# Mutating a nanobody against Vibrio regulator of ribonuclease activity A

The nanobody covers a surface of loops, helices and a short strand on its target, Vibrio regulator of ribonuclease activity A.

Target sequence: MNEHYEQKLKQALRQKSVMPYLTIILGPTKEQCPVHTKNKGLVLPVDDRYWTEFPMRETSACRCSIRQVSKYEYQKLKAEGVLEVPVD

Starting nanobody: EVQLVESGGGLVQPGGSLTLSCAASGSIRYFLVMAWYRQAPGKKRELVAGIISSVNTKYMDSVKGRFTISRDNAKNSVYLQMNSLRAEDTAVYYCAAAQTYGTRGTFDYWGQGTLVTVSS

The predicted pose of the binder on its target:
């Protein structure tokens, strides 16, 4: 696991009680990261397996990172309809 | 190799309940999106419910309030609780999964289906 990403994930886990969610920050070359670009706008619990199964910066093509999201921001995003399942 | 295996289908009276289960086996241990689809004879396959991880859900309008999708990410399983069943819910129900998003509305893995029959 990339050292920068691992440190950010460990920090987020320590702060889980205050900032319980994570979201993806796409890098400047986001079209070169096929996994995380497809998941733009994803917000999941900090302890969700997604963050260890699809880790950021595992290849040179991935410059993505994570950002912590509060419970209130999560509820606002959900109410705005931006967290809906992308299936028809 | 990945296999999705549905269970819990059967014959049930109108107003009854069933719980469908789908377990993933094989080398892939995590799916971001799981869903239930159904297909009745002579009709096209339609989405019943979908879930991202264990948190965000979507339901077709005709099942809202009656069906609940849920997920145990530790076991890589998805469930469909079906209550207040009606004759129009009769169909083959399919489990579907994707490791990440593909093209919107597409899934890489499908089960073989389980039959639900709602009849007197």

All structures and binding effects here are computed, not measured. Numbering runs sequentially along each chain, without an antibody scheme. Every mutation is in the binder, and each variant is compared with the baseline, the best design so far.

## p.Asn56Thr + p.Gln99Lys + p.Tyr101Arg

CDR2's Asn56 hydrogen-bonds to target Tyr74 and Leu83. In CDR3, Gln99 grazes target Phe54, and Tyr101 meets target Lys38, Asn39 and Pro86. Can substituting threonine, lysine and arginine be regarded as beneficial?

No, it is predicted to be inconsequential. Thr56 trades its bonds for contact with target Val85, while Arg101 bonds to the target backbone at Lys40 and Gly41, perhaps compensating.

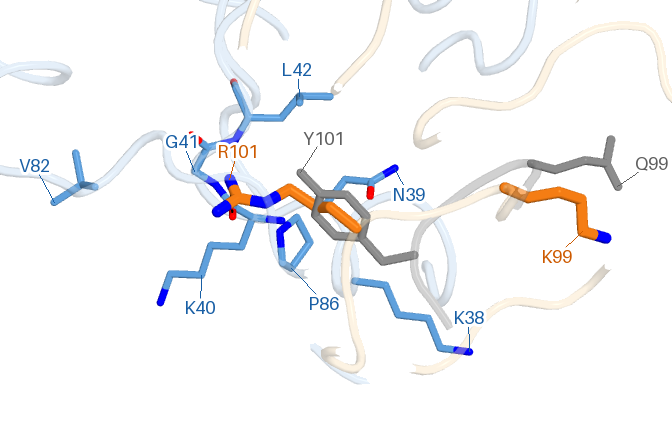
p.Tyr101Arg + p.Gln99Lys, old side chains gray and new orange, with target residues including Asn39, Lys40 and Gly41 in blue. Here and below, any dashes link polar atoms that lie close in one sampled model; the text goes by what most predictions agree on, which may be fewer bonds.

## p.Tyr30Val + p.Leu32Met + p.Arg104Gly

CDR1's Tyr30 hydrogen-bonds to target Asp48 and lies against Arg49, Tyr50, Glu53 and Phe54. Binder Leu32 touches target Leu42 and Tyr50; CDR3's Arg104 salt-bridges target Asp88. Should you prioritize this variant?

No, predicted binding falls sharply. No reliable pose emerges, possibly because both ring and salt bridge disappear.

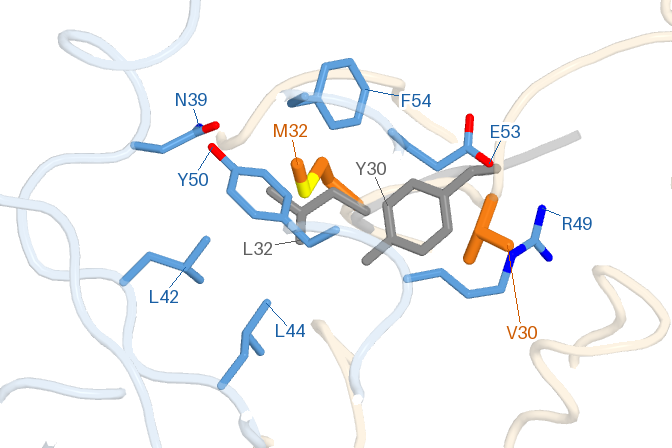
p.Tyr30Val + p.Leu32Met overlaid on the baseline pose, near target Leu42 and Tyr50.

## p.Val33Leu + p.Phe107His

CDR1's Val33 grazes target Val85 and Val87; CDR3's Phe107 rests on the latter. With leucine and histidine, is binding expected to hold, rise or fall?

It is expected to hold. Both newcomers touch target Val87, apparently preserving the fit.

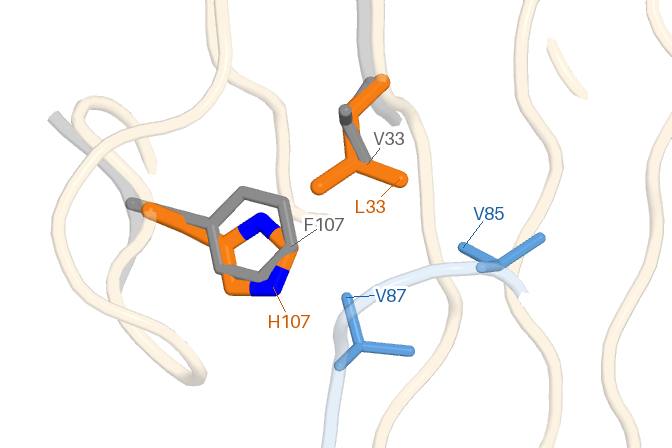
p.Val33Leu + p.Phe107His beside target Val85 and Val87.

## p.Tyr30His + p.Thr100Glu + p.Tyr101Lys

Binder Tyr30 and CDR3's Thr100 both touch target Phe54; binder Tyr101 meets target Lys38. Would these mutations make a poorer binder?

Yes, a poorer one is predicted. His30 keeps the bond to target Asp48 and Glu100 salt-bridges target Lys38, but both lose target Phe54, which may contribute.

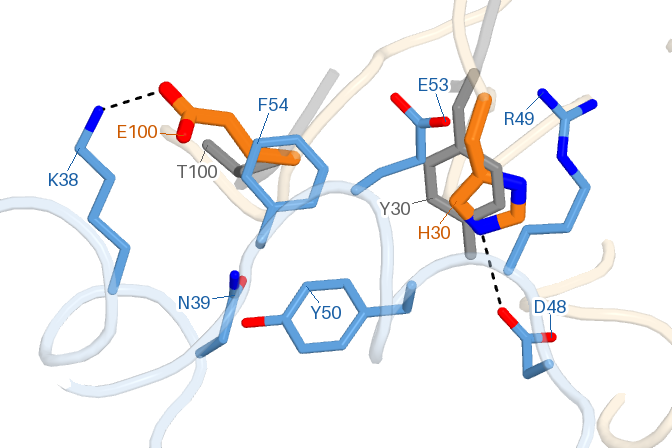
p.Tyr30His + p.Thr100Glu with target Lys38, Asp48 and Phe54.

## p.Tyr30Glu + p.Tyr101Phe

Binder Tyr30 bonds to target Asp48, while binder Tyr101 leans on target Lys38 and Asn39. Is substituting glutamate and phenylalanine beneficial?

No, it is predicted to be highly detrimental. Glu30 finds no stable contact, perhaps repelled by target Asp48 and Glu53, and Phe101 shifts toward target Leu44 and Tyr50.

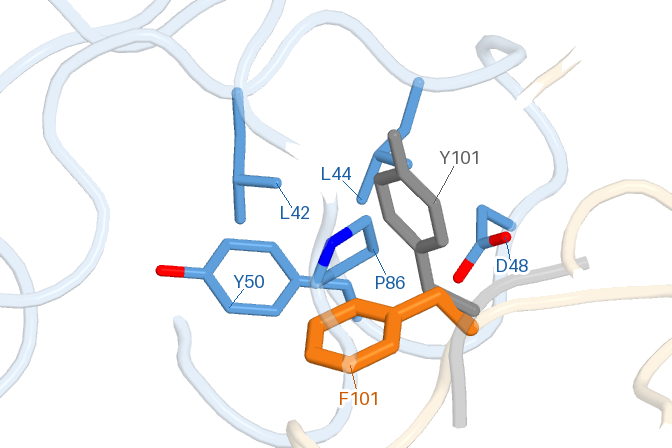
p.Tyr101Phe near target Leu44 and Tyr50, with the old binder overlaid on the new pose.

## p.Tyr30Gln

Binder Tyr30 spans the target patch from Asp48 to Phe54. Does glutamine here deserve priority?

No, computed binding drops steeply. Gln30 offers only a backbone hydrogen bond to target Arg49, and other contacts rearrange, suggesting that the ring anchors this baseline.

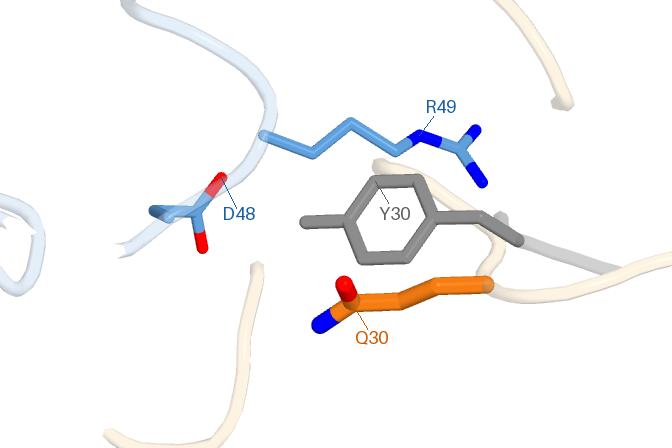
p.Tyr30Gln near target Asp48 and Arg49, with the old binder overlaid on the new pose.

## p.Tyr30Arg

Binder Tyr30 contacts the target's acidic Asp48 and Glu53. Would arginine keep, gain or lose binding?

It is expected to lose heavily, and yields no dependable pose. A flexible cation may fit poorly beside target Arg49.

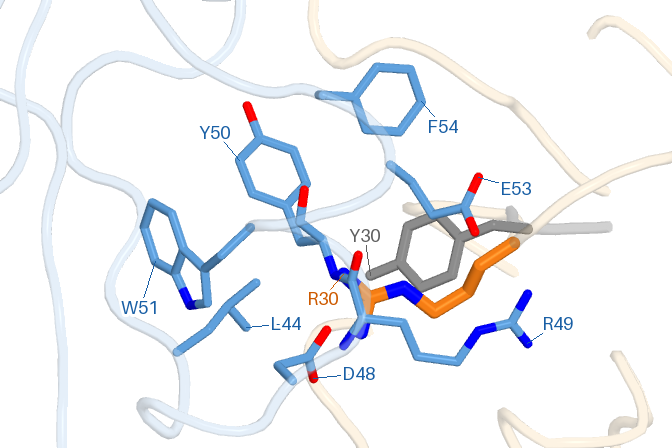
p.Tyr30Arg overlaid on the baseline pose, among target Asp48, Arg49 and Glu53.

## p.Val33Ile

Binder Val33 only brushes target Val85 and Val87. Suppose it were isoleucine: would the binder be poorer?

No, it is predicted to be better, and becomes the baseline. Ile33 reaches target Pro86, plausibly filling a nonpolar gap that leucine, branched differently, does not. Binder Arg29 gains a salt bridge to target Glu53, while binder Gly105 loses its backbone bond to target Pro86.

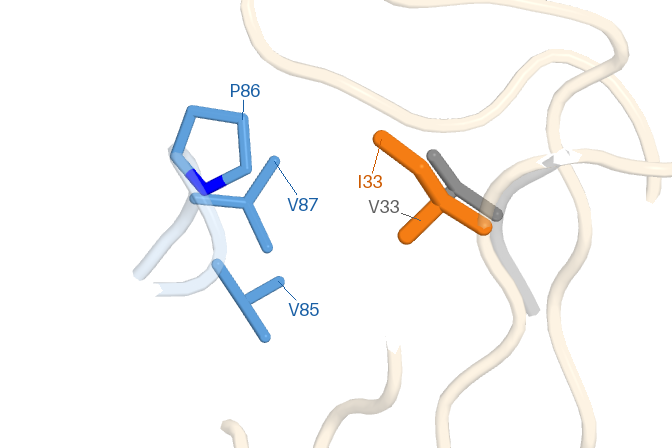
p.Val33Ile beside target Val85, Pro86 and Val87.

## p.Tyr30Gln + p.Ile33Tyr + p.Phe107Thr

Binder Tyr30 bonds to target Asp48; binder Ile33 and Phe107 cover target Pro86 and Val87. Can this combination be considered beneficial?

No, it is modelled as severely detrimental, without a trustworthy pose. The earlier cost of p.Tyr30Gln alone could explain this.

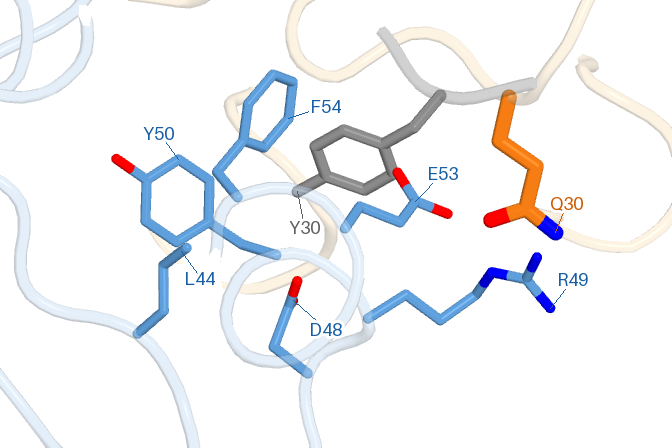
p.Tyr30Gln with target Asp48, Tyr50 and Phe54.

## p.Tyr30Gln + p.Tyr101Ile

Binder Tyr30 sits by target Asp48 and Tyr50, and binder Tyr101 by target Lys38, Asn39 and Pro86. Should you prioritize this pair?

No, predicted binding falls greatly. Ile101 touches target Leu42 and Pro86, but Gln30 retains only target Arg49, probably the main cost.

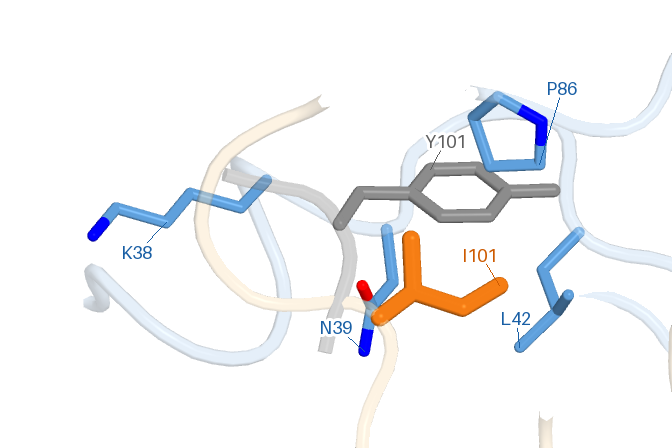
p.Tyr101Ile with target Asn39, Leu42 and Pro86.

## p.Tyr101Ile + p.Phe107Leu

Binder Tyr101 contacts target Lys38, Asn39 and Pro86; binder Phe107 contacts target Val87. Is this variant expected to keep, gain or lose binding?

It is expected to gain, and becomes the baseline. Ile101 keeps a backbone bond to target Asn39 and exchanges target Lys38 for Leu42; Leu107 still meets target Val87. Smaller aliphatic groups may suit these nonpolar partners, though neither mutation is tested alone.

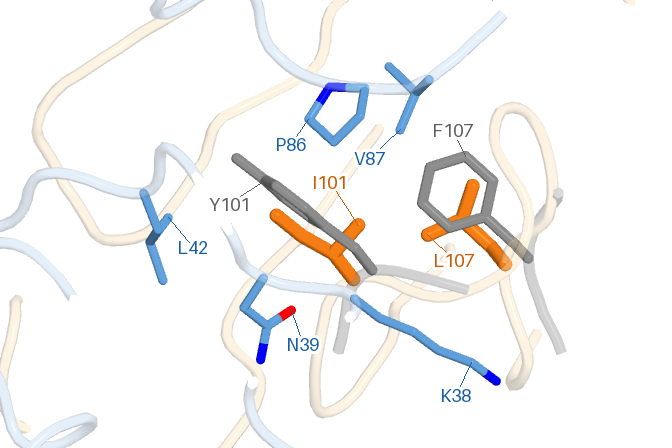
p.Tyr101Ile + p.Phe107Leu with target Asn39, Leu42 and Val87.

## p.Arg29Leu + p.Lys58Glu

CDR1's Arg29 bonds through its backbone to the like-charged target Arg49. CDR2's Lys58 touches target Val85 and bonds to the target's Val87 backbone. Would leucine and glutamate make a poorer binder?

Yes, a far poorer one is predicted. Leu29 scarcely reaches target Arg49, and Glu58 sits near target Glu84, suggesting repulsion.

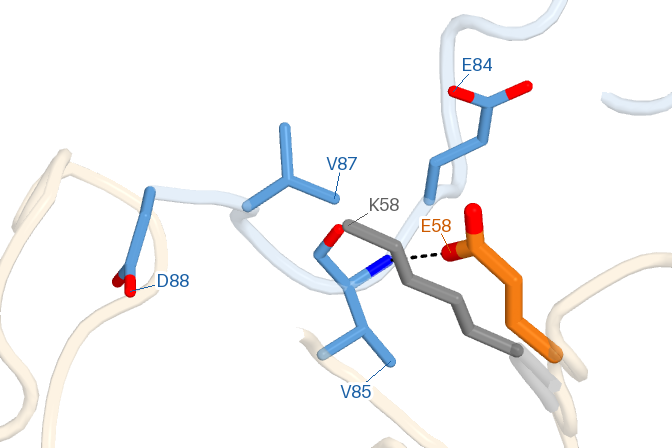
p.Lys58Glu with target Glu84, Val85 and Asp88.

## p.Tyr30Gln + p.Phe31Leu + p.Thr100Asn

Binder Tyr30 covers the target's Asp48 patch, neighboring Phe31 has no stable target contact, and binder Thr100 skims target Asn39, Tyr50 and Phe54. Can these mutations be regarded as beneficial?

Yes, they are predicted to be beneficial, and join the baseline. Gln30 hydrogen-bonds to target Asp48, the Tyr50 backbone and, through its own backbone, Glu53. Asn100 touches target Lys38 and bonds to target Asn39. The changed surroundings may let glutamine settle where it previously could not, but no single mutation can be credited.

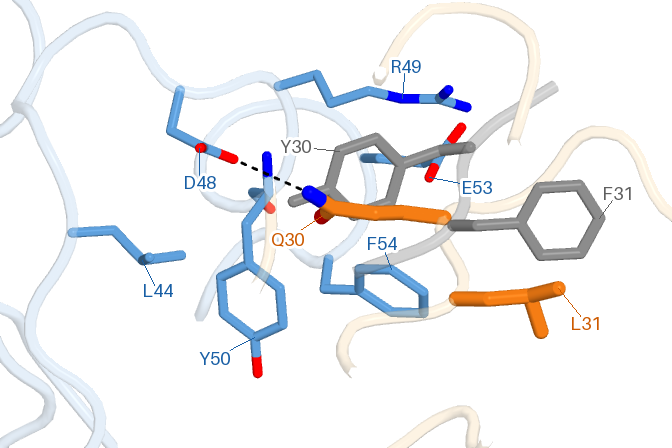
p.Tyr30Gln + p.Phe31Leu with target Asp48, Tyr50 and Glu53.

## p.Ile51Val + p.Ile52Leu

In CDR2, Ile51 grazes target Val85, and Ile52 rests against target Val85 and Pro86. Should valine and leucine take priority?

Not particularly; computed binding is about unchanged. Leu52 swaps target Pro86 for Leu42, seemingly an even nonpolar trade.

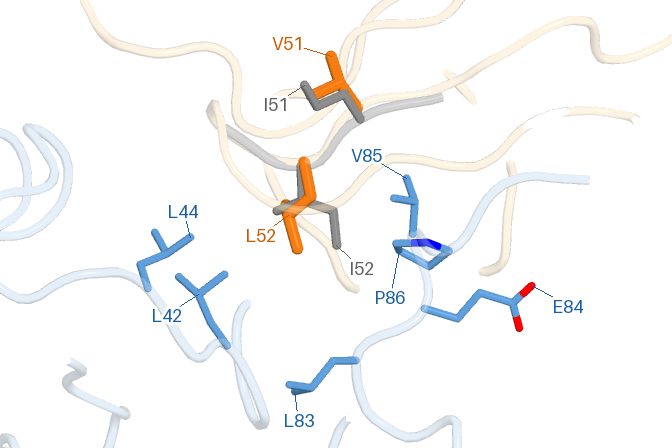
p.Ile52Leu + p.Ile51Val with target Leu42, Val85 and Pro86.

## p.Asn100Pro + p.Ile101Tyr

Binder Asn100 and Ile101 both bond to target Asn39, and the isoleucine touches target Leu42. Would proline and tyrosine keep, gain or lose binding?

They are expected to lose it. Pro100 moves against target Tyr50 and Phe54, and Tyr101 against target Val35 and Phe54. Binder Gly102 loses its backbone bond to target Lys38, suggesting an unfavorably reshaped loop.

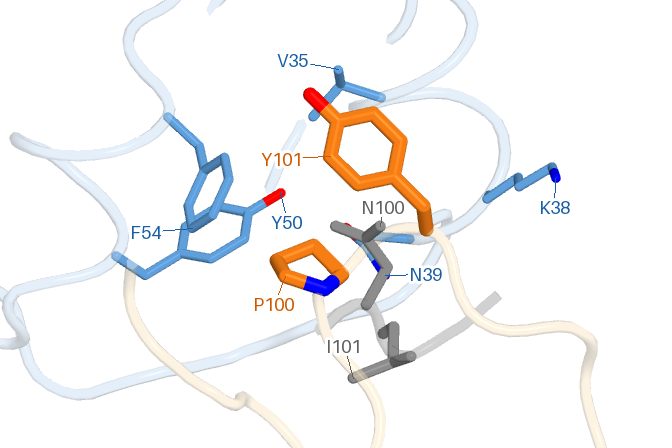
p.Ile101Tyr + p.Asn100Pro near target Val35, Asn39 and Phe54, with the old binder overlaid on the new pose.

## p.Arg29Met

Binder Arg29 now leans on target Phe54. Suppose it were methionine: would binding suffer?

No, it is modelled as about equally good. Met29 touches target Glu53 and Phe54, so charge here seems dispensable.

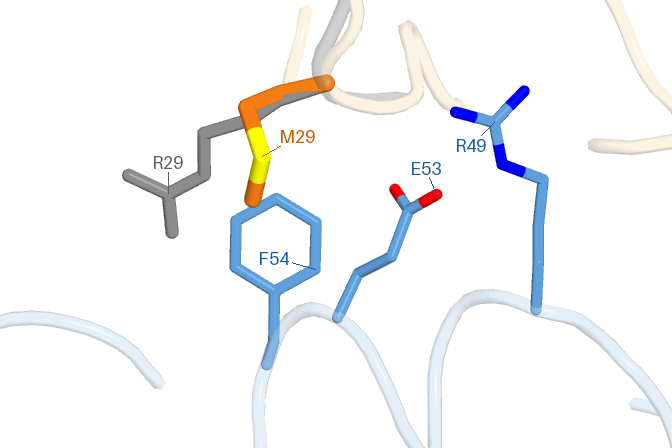
p.Arg29Met with target Arg49, Glu53 and Phe54.

## p.Arg29Asn + p.Gln30Thr + p.Gly50Trp

Binder Arg29 meets target Phe54, binder Gln30 bonds to target Asp48, Tyr50 and Glu53, and CDR2's Gly50 brushes target Val85. Is this combination beneficial?

No, it is predicted to be strongly detrimental. Thr30 holds only target Glu53, perhaps being too short. Trp50 meets target Glu84 and may crowd binder Ile33 and Ile52, which both lose target Pro86.

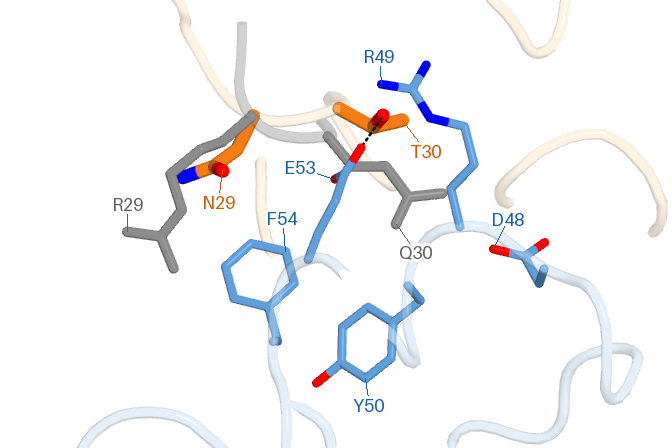
p.Gln30Thr + p.Arg29Asn with target Asp48, Glu53 and Phe54.

## What the predictions favor

The best design carries p.Tyr30Gln + p.Phe31Leu + p.Val33Ile + p.Thr100Asn + p.Tyr101Ile + p.Phe107Leu. It has a confidently modelled interface and is predicted to bind far better than the start.

Final nanobody: EVQLVESGGGLVQPGGSLTLSCAASGSIRQLLIMAWYRQAPGKKRELVAGIISSVNTKYMDSVKGRFTISRDNAKNSVYLQMNSLRAEDTAVYYCAAAQNIGTRGTLDYWGQGTLVTVSS

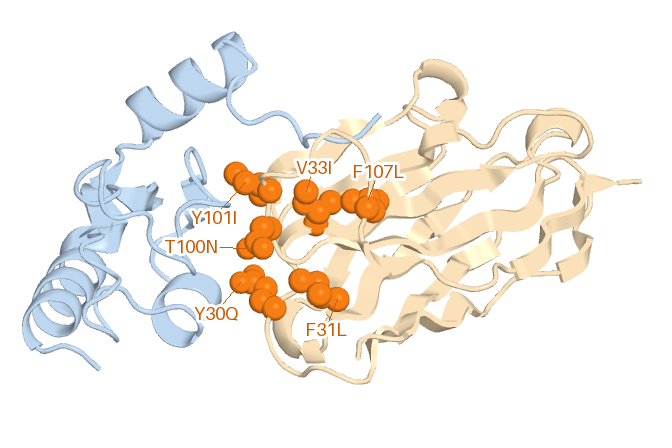
The final complex, target pale blue and binder pale orange, with mutated side chains as orange spheres.

Against the target's nonpolar Leu42, Val85, Pro86 and Val87, the predictions favor aliphatic side chains at binder positions 33, 52, 101 and 107. Only Ile33 shows its benefit in isolation. At the target's Lys38 and Asn39 loop, they favor hydrogen bonds from binder Asn100 and the adjoining CDR3 backbone.

Binder position 30 needs to bond to target Asp48 while lying against target Arg49 and Tyr50. Tyrosine does this well; glutamine does so only in the variant that also carries Leu31 and Asn100, so a residue rejected once can be worth retesting in new surroundings.

The predictions disfavor charged or short side chains at binder position 30. On evidence from combined mutations only, they also argue against an acid at binder position 58 near target Glu84, bulk at binder position 50, and proline at 100 paired with tyrosine at 101.